User: The target is a DUF6573 family protein: MQQPEHPNNLFGEPIHVYARAQAIADGNLIDVSDTAREAGFHIPVALTAAAWSDCVAWSNEDSQRQVQQDEAGRLWDVLWMASLAARRAPGAETVLFSLYRVPRGGRAVRPRRTTLRLIVGPGDDAAPVITILTPYED
The starting minibinder is: MTLMQRIVAEELEKHKDVFEGFDLQDVFKNAVPSIRRNVDPDDPDDVRDHVQVVKDNVLGKNQ
Where do they meet?

Expert: The binder covers a target helix carrying D77, W80, M81, L84, R87 and R88, plus strand residues including S98, Y100 and R113. Residues numbered up to 63 here are the binder's; higher numbers are the target's. Every structure and effect comes from computational prediction, not measurement.

User: The binder's loop residue F22 rests against target L84 and R87. How does F22N alter the interaction?

Expert: It is predicted to weaken. N22 only grazes those residues, and binder V27 loses contact with target W80. A small polar side chain probably cannot replace the ring's packing.

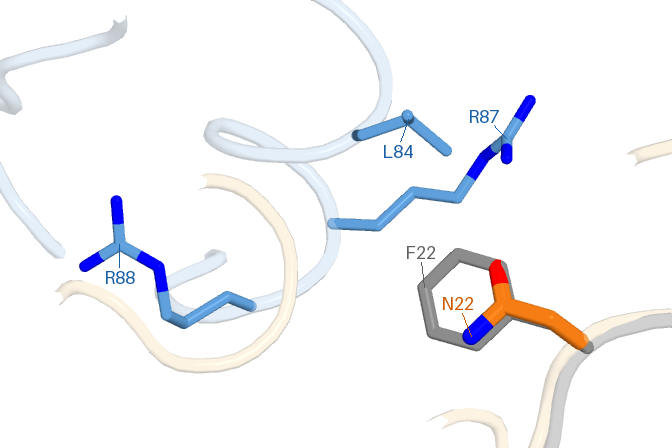
F22N beside target L84, R87 and R88, with the old side chain gray, the new one orange and target residues blue. These views use one predicted model apiece and draw its polar contacts as dashes; a bond that most other predictions lack is treated as absent in the text.

User: D56, in helix 3, forms a salt bridge with target R113. Does D56V make the binder less sticky?

Expert: Yes, far less in the prediction. The mutant has no reliable placement, so losing the charge pair is only a plausible cause.

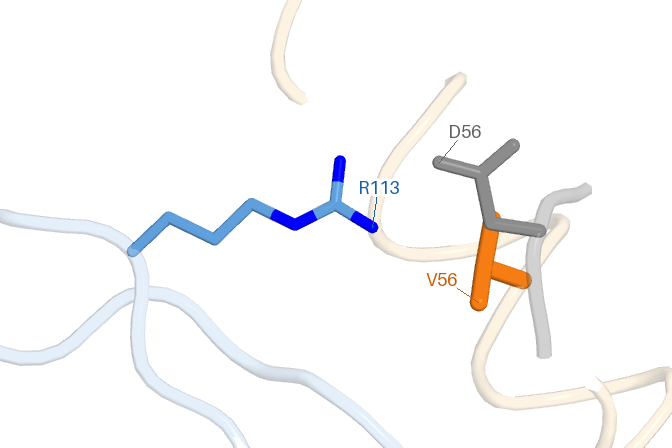
D56V laid onto the earlier design's pose, with target R113.

User: Is D56A, at that same salt bridge, predicted to be the better binder?

Expert: No, far worse. A56 hardly reaches R113. Both neutral replacements fare badly, suggesting that the negative charge matters.

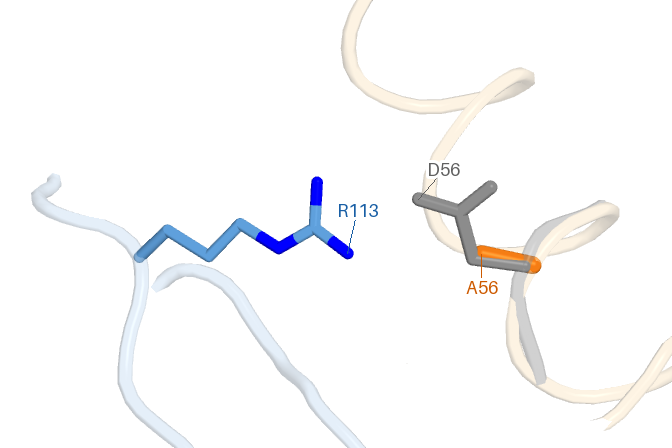
D56A beside target R113.

User: F19, in helix 1, just brushes target R88. Does F19I help or harm?

Expert: It greatly harms predicted binding. I19 has no stable target contact, though there was little to lose. The ring may support the binder's own fold.

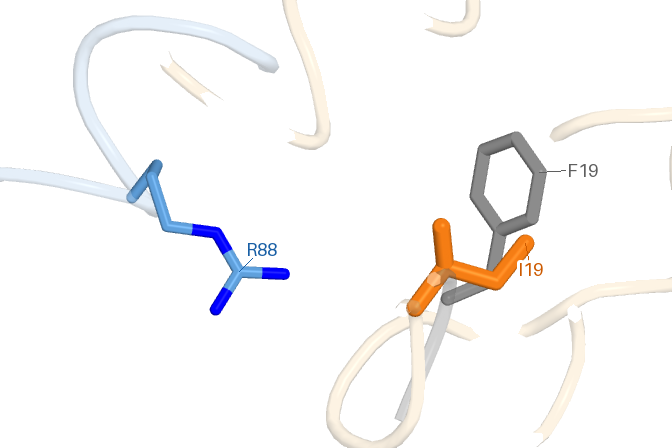
F19I beside target R88.

User: Is F19M, at that lightly touching position, going to bind worse?

Expert: Yes, it is expected to, though less severely than F19I. M19 also makes no lasting contact; flexible methionine may fill the ring's space better than branched isoleucine.

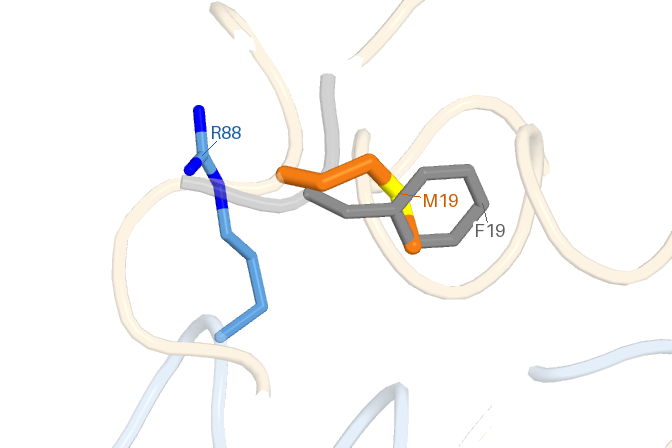
F19M beside target R88.

User: R37, in helix 2, pairs with target D77, lies against G73 and hydrogen-bonds to its backbone. Its own backbone bonds to Q69. What does R37V do to the interaction?

Expert: The computed interaction is greatly diminished. No trustworthy pose emerges, but valine lacks the reach and charge that likely hold arginine here.

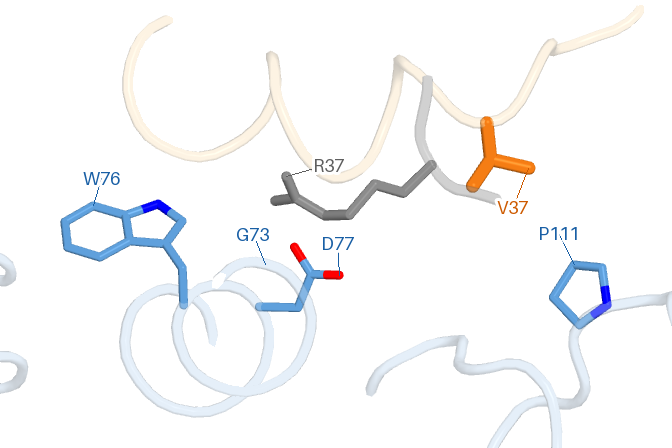
R37V laid onto the earlier design's pose, with target G73, W76, D77 and P111.

User: The backbone of loop residue G21 hydrogen-bonds to target R87. Is G21Y less sticky?

Expert: Yes, as modelled. Y21 keeps that bond, but binder V58 comes away from target L84. The loop may need glycine's backbone freedom.

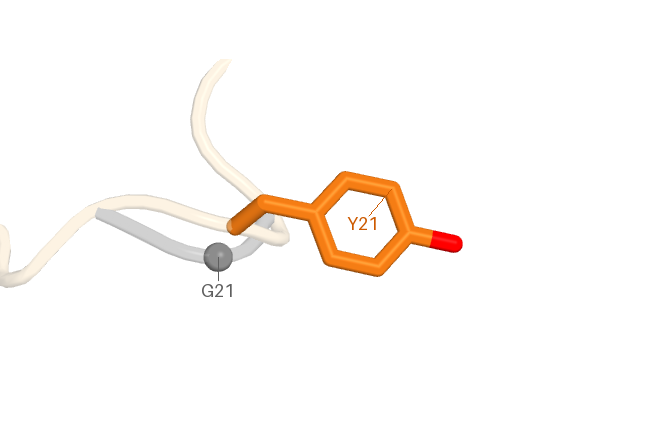
G21Y, with no target residue close enough to be drawn.

User: V53, in helix 3, sits against target M81, S98, Y100 and R113. Is V53I the better binder?

Expert: Yes, predicted better, and it becomes the working design. I53 keeps those neighbours and adds L99. Binder V39 now meets target Y100, while binder N38 leaves P111. The extra carbon probably fills spare room.

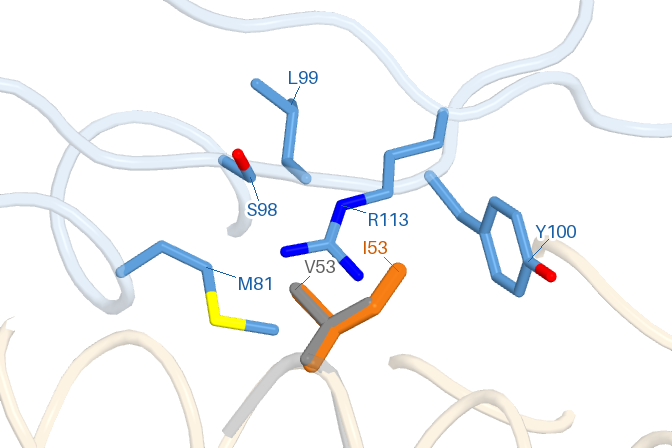
V53I among target M81, S98, L99, Y100 and R113.

User: F22 now lies against target L84, R87 and R88. Does F22Y help or harm?

Expert: Neither, really: predicted binding is similar, so F22 stays. Y22 packs against L84 and R87 and hydrogen-bonds to the backbones of L84 and R88. Binder V58 gains a backbone bond to R88, but it and V27 lose packing, perhaps cancelling the gains.

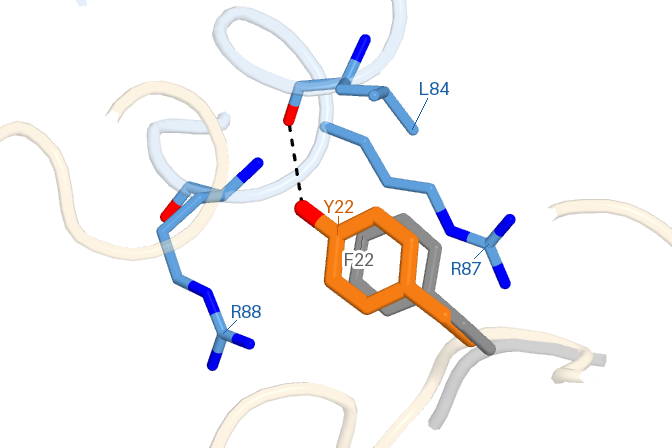
F22Y beside target L84, R87 and R88.

User: With I53 in place, is replacing that same ring through F22N going to weaken binding?

Expert: Yes, the predicted loss is large. N22 scarcely meets L84 and R87, binder V18 and E20 lose their backbone bonds to R88, and V27 leaves W80. The ring seems to position the surrounding loop.

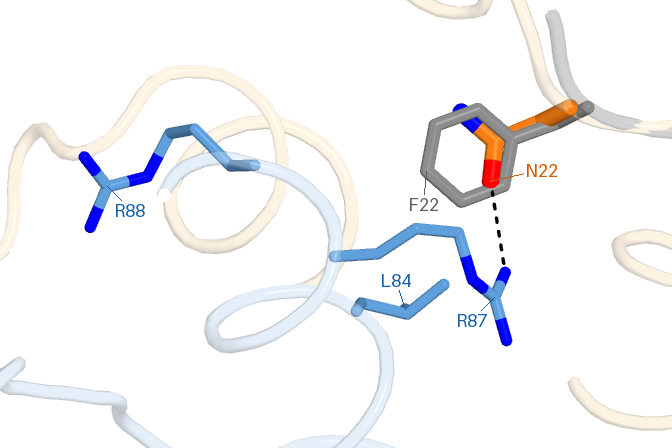
F22N beside target L84, R87 and R88.

User: How does F22W, a larger ring on that patch, alter the interaction?

Expert: The modelled interaction is diminished. W22 retains L84 and R87 but not R88, which also loses its bonds to V18 and E20. Binder N57 gains packing, and V58 trades packing against R88 for a backbone bond. Tryptophan may be too bulky to seat the loop well.

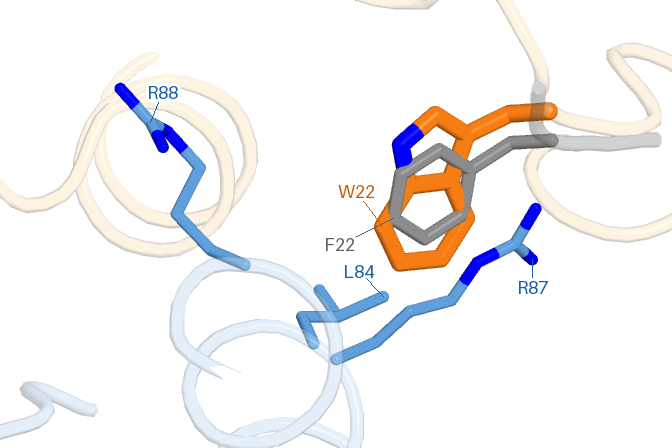
F22W beside target L84, R87 and R88.

User: Loop residue V39 touches target Y100. Does V39A make the binder less sticky?

Expert: No, it is predicted to be stickier, and the change joins V53I in the working design. A39 has no persistent target contact. Binder N38 and N57 gain packing against P111 and M81 respectively, while the N30–W76 and R37–Q69 hydrogen bonds and the D46–R110 salt bridge disappear. These contacts do not clearly explain the gain.

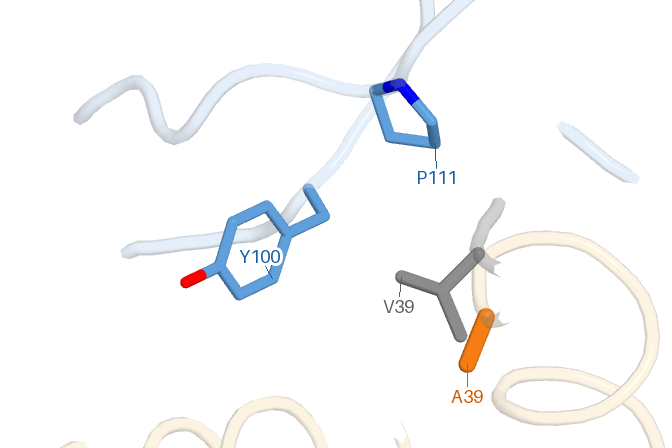
V39A beside target Y100 and P111.

User: L59, in helix 3, only skims target R88. Is L59D the better binder?

Expert: No, predicted comparable, so L59 stays. D59 forms no steady contact, even with the oppositely charged R88, suggesting a peripheral position.

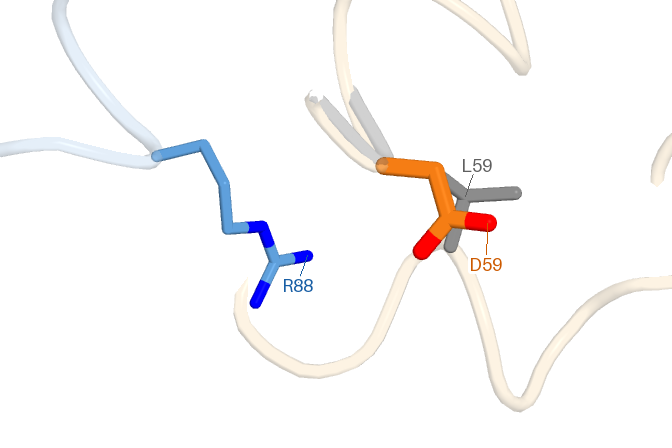
L59D beside target R88.

User: N38, in helix 2, hydrogen-bonds to target D77 and rests on Y100 and P111. Does N38R help or harm?

Expert: It harms predicted binding badly. R38 keeps those neighbours, forms a salt bridge with D77 and bonds to Y100's backbone, so the contacts do not account for the loss. Crowding a second arginine beside R37 is one possibility.

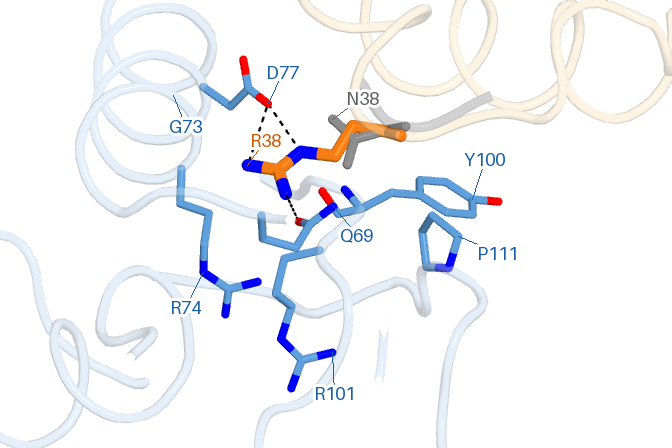
N38R among target residues including D77, Y100 and P111.

User: R37 still holds target G73 and D77. Is R37Y going to bind worse?

Expert: Yes, far worse by prediction. Y37 lies against D70 and G73, and its backbone bonds to Q69, but the salt bridge and G73 hydrogen bond are gone. Binder S34 gains W80, while N57 loses M81. As with valine, the missing charge is a likely cause.

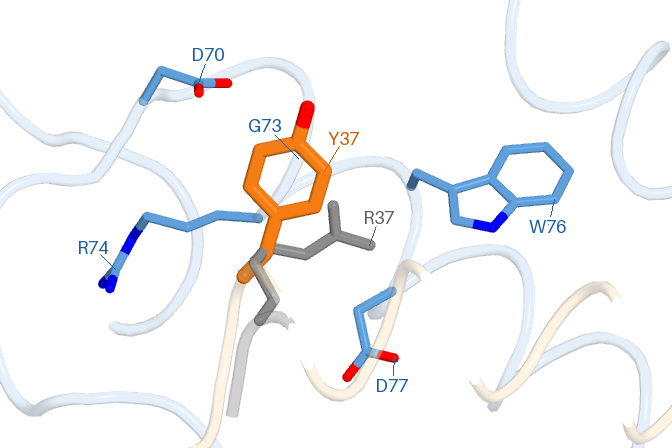
R37Y beside target D70, G73, R74, W76 and D77.

User: N57, in helix 3, touches target M81 and F97 and hydrogen-bonds to S98's backbone. How does N57F affect the interaction?

Expert: It is expected to weaken sharply, and the mutant cannot be placed with confidence. Phenylalanine's side chain cannot make that hydrogen bond and may be too large.

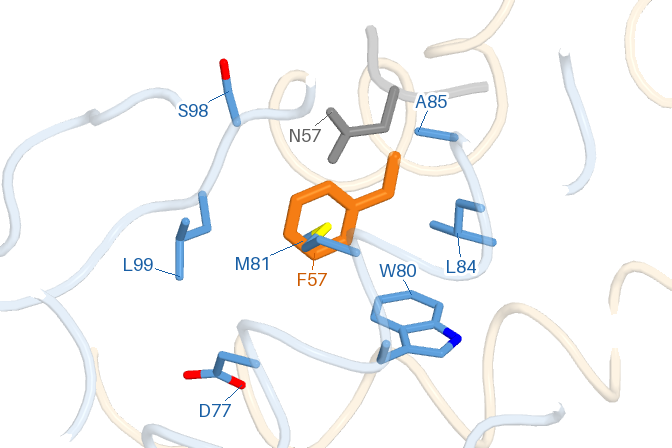
N57F laid onto the earlier design's pose, with target residues including M81, L84 and S98.

User: H50, in helix 3, leans on target Y100. Is H50F less sticky?

Expert: No, stickier in the prediction, and the working design takes this change. F50 contacts W80 and M81 instead. The N30–W76 and R37–Q69 bonds return, while N57 loses M81. The nonpolar ring probably suits this hydrophobic face of the target helix.

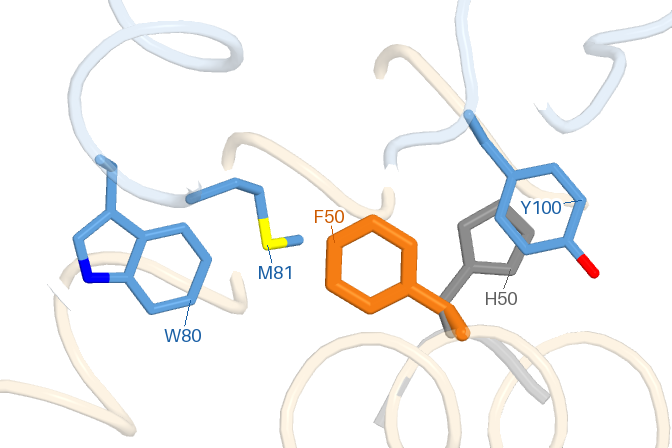
H50F beside target W80, M81 and Y100.

User: Which design is best overall?

Expert: The one combining V39A, H50F and V53I, which has a confidently modelled interface and is predicted to bind far better than the start: MTLMQRIVAEELEKHKDVFEGFDLQDVFKNAVPSIRRNADPDDPDDVRDFVQIVKDNVLGKNQ

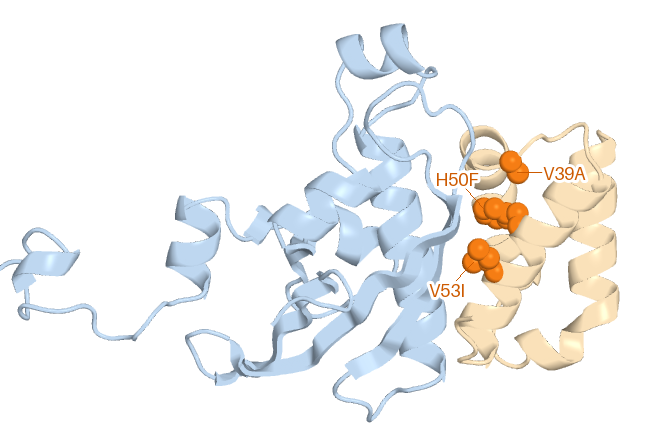
The final complex, with the target pale blue, the binder pale orange and side chains that differ from the start as orange spheres.

User: What does this target want from a binder?

Expert: The predictions favor hydrophobic packing around target W80 and M81, with phenylalanine at binder position 50 and isoleucine at 53 reaching across to the strand. Position 22 suits a single aromatic ring, phenylalanine or tyrosine, against L84 and R87.

Around that packing, they favor specific polar partners: positive R37 and neutral N38 for target D77, negative D56 for R113, and N57 for the backbone of S98. They also prefer F19, G21 and A39, despite little or no side-chain contact with the target.

They argue against removing either salt bridge, putting bulky residues at 21, 38 or 57, or replacing the ring at 22 with something small and polar or much larger. Extra contacts alone do not ensure better predicted binding, as N38R shows.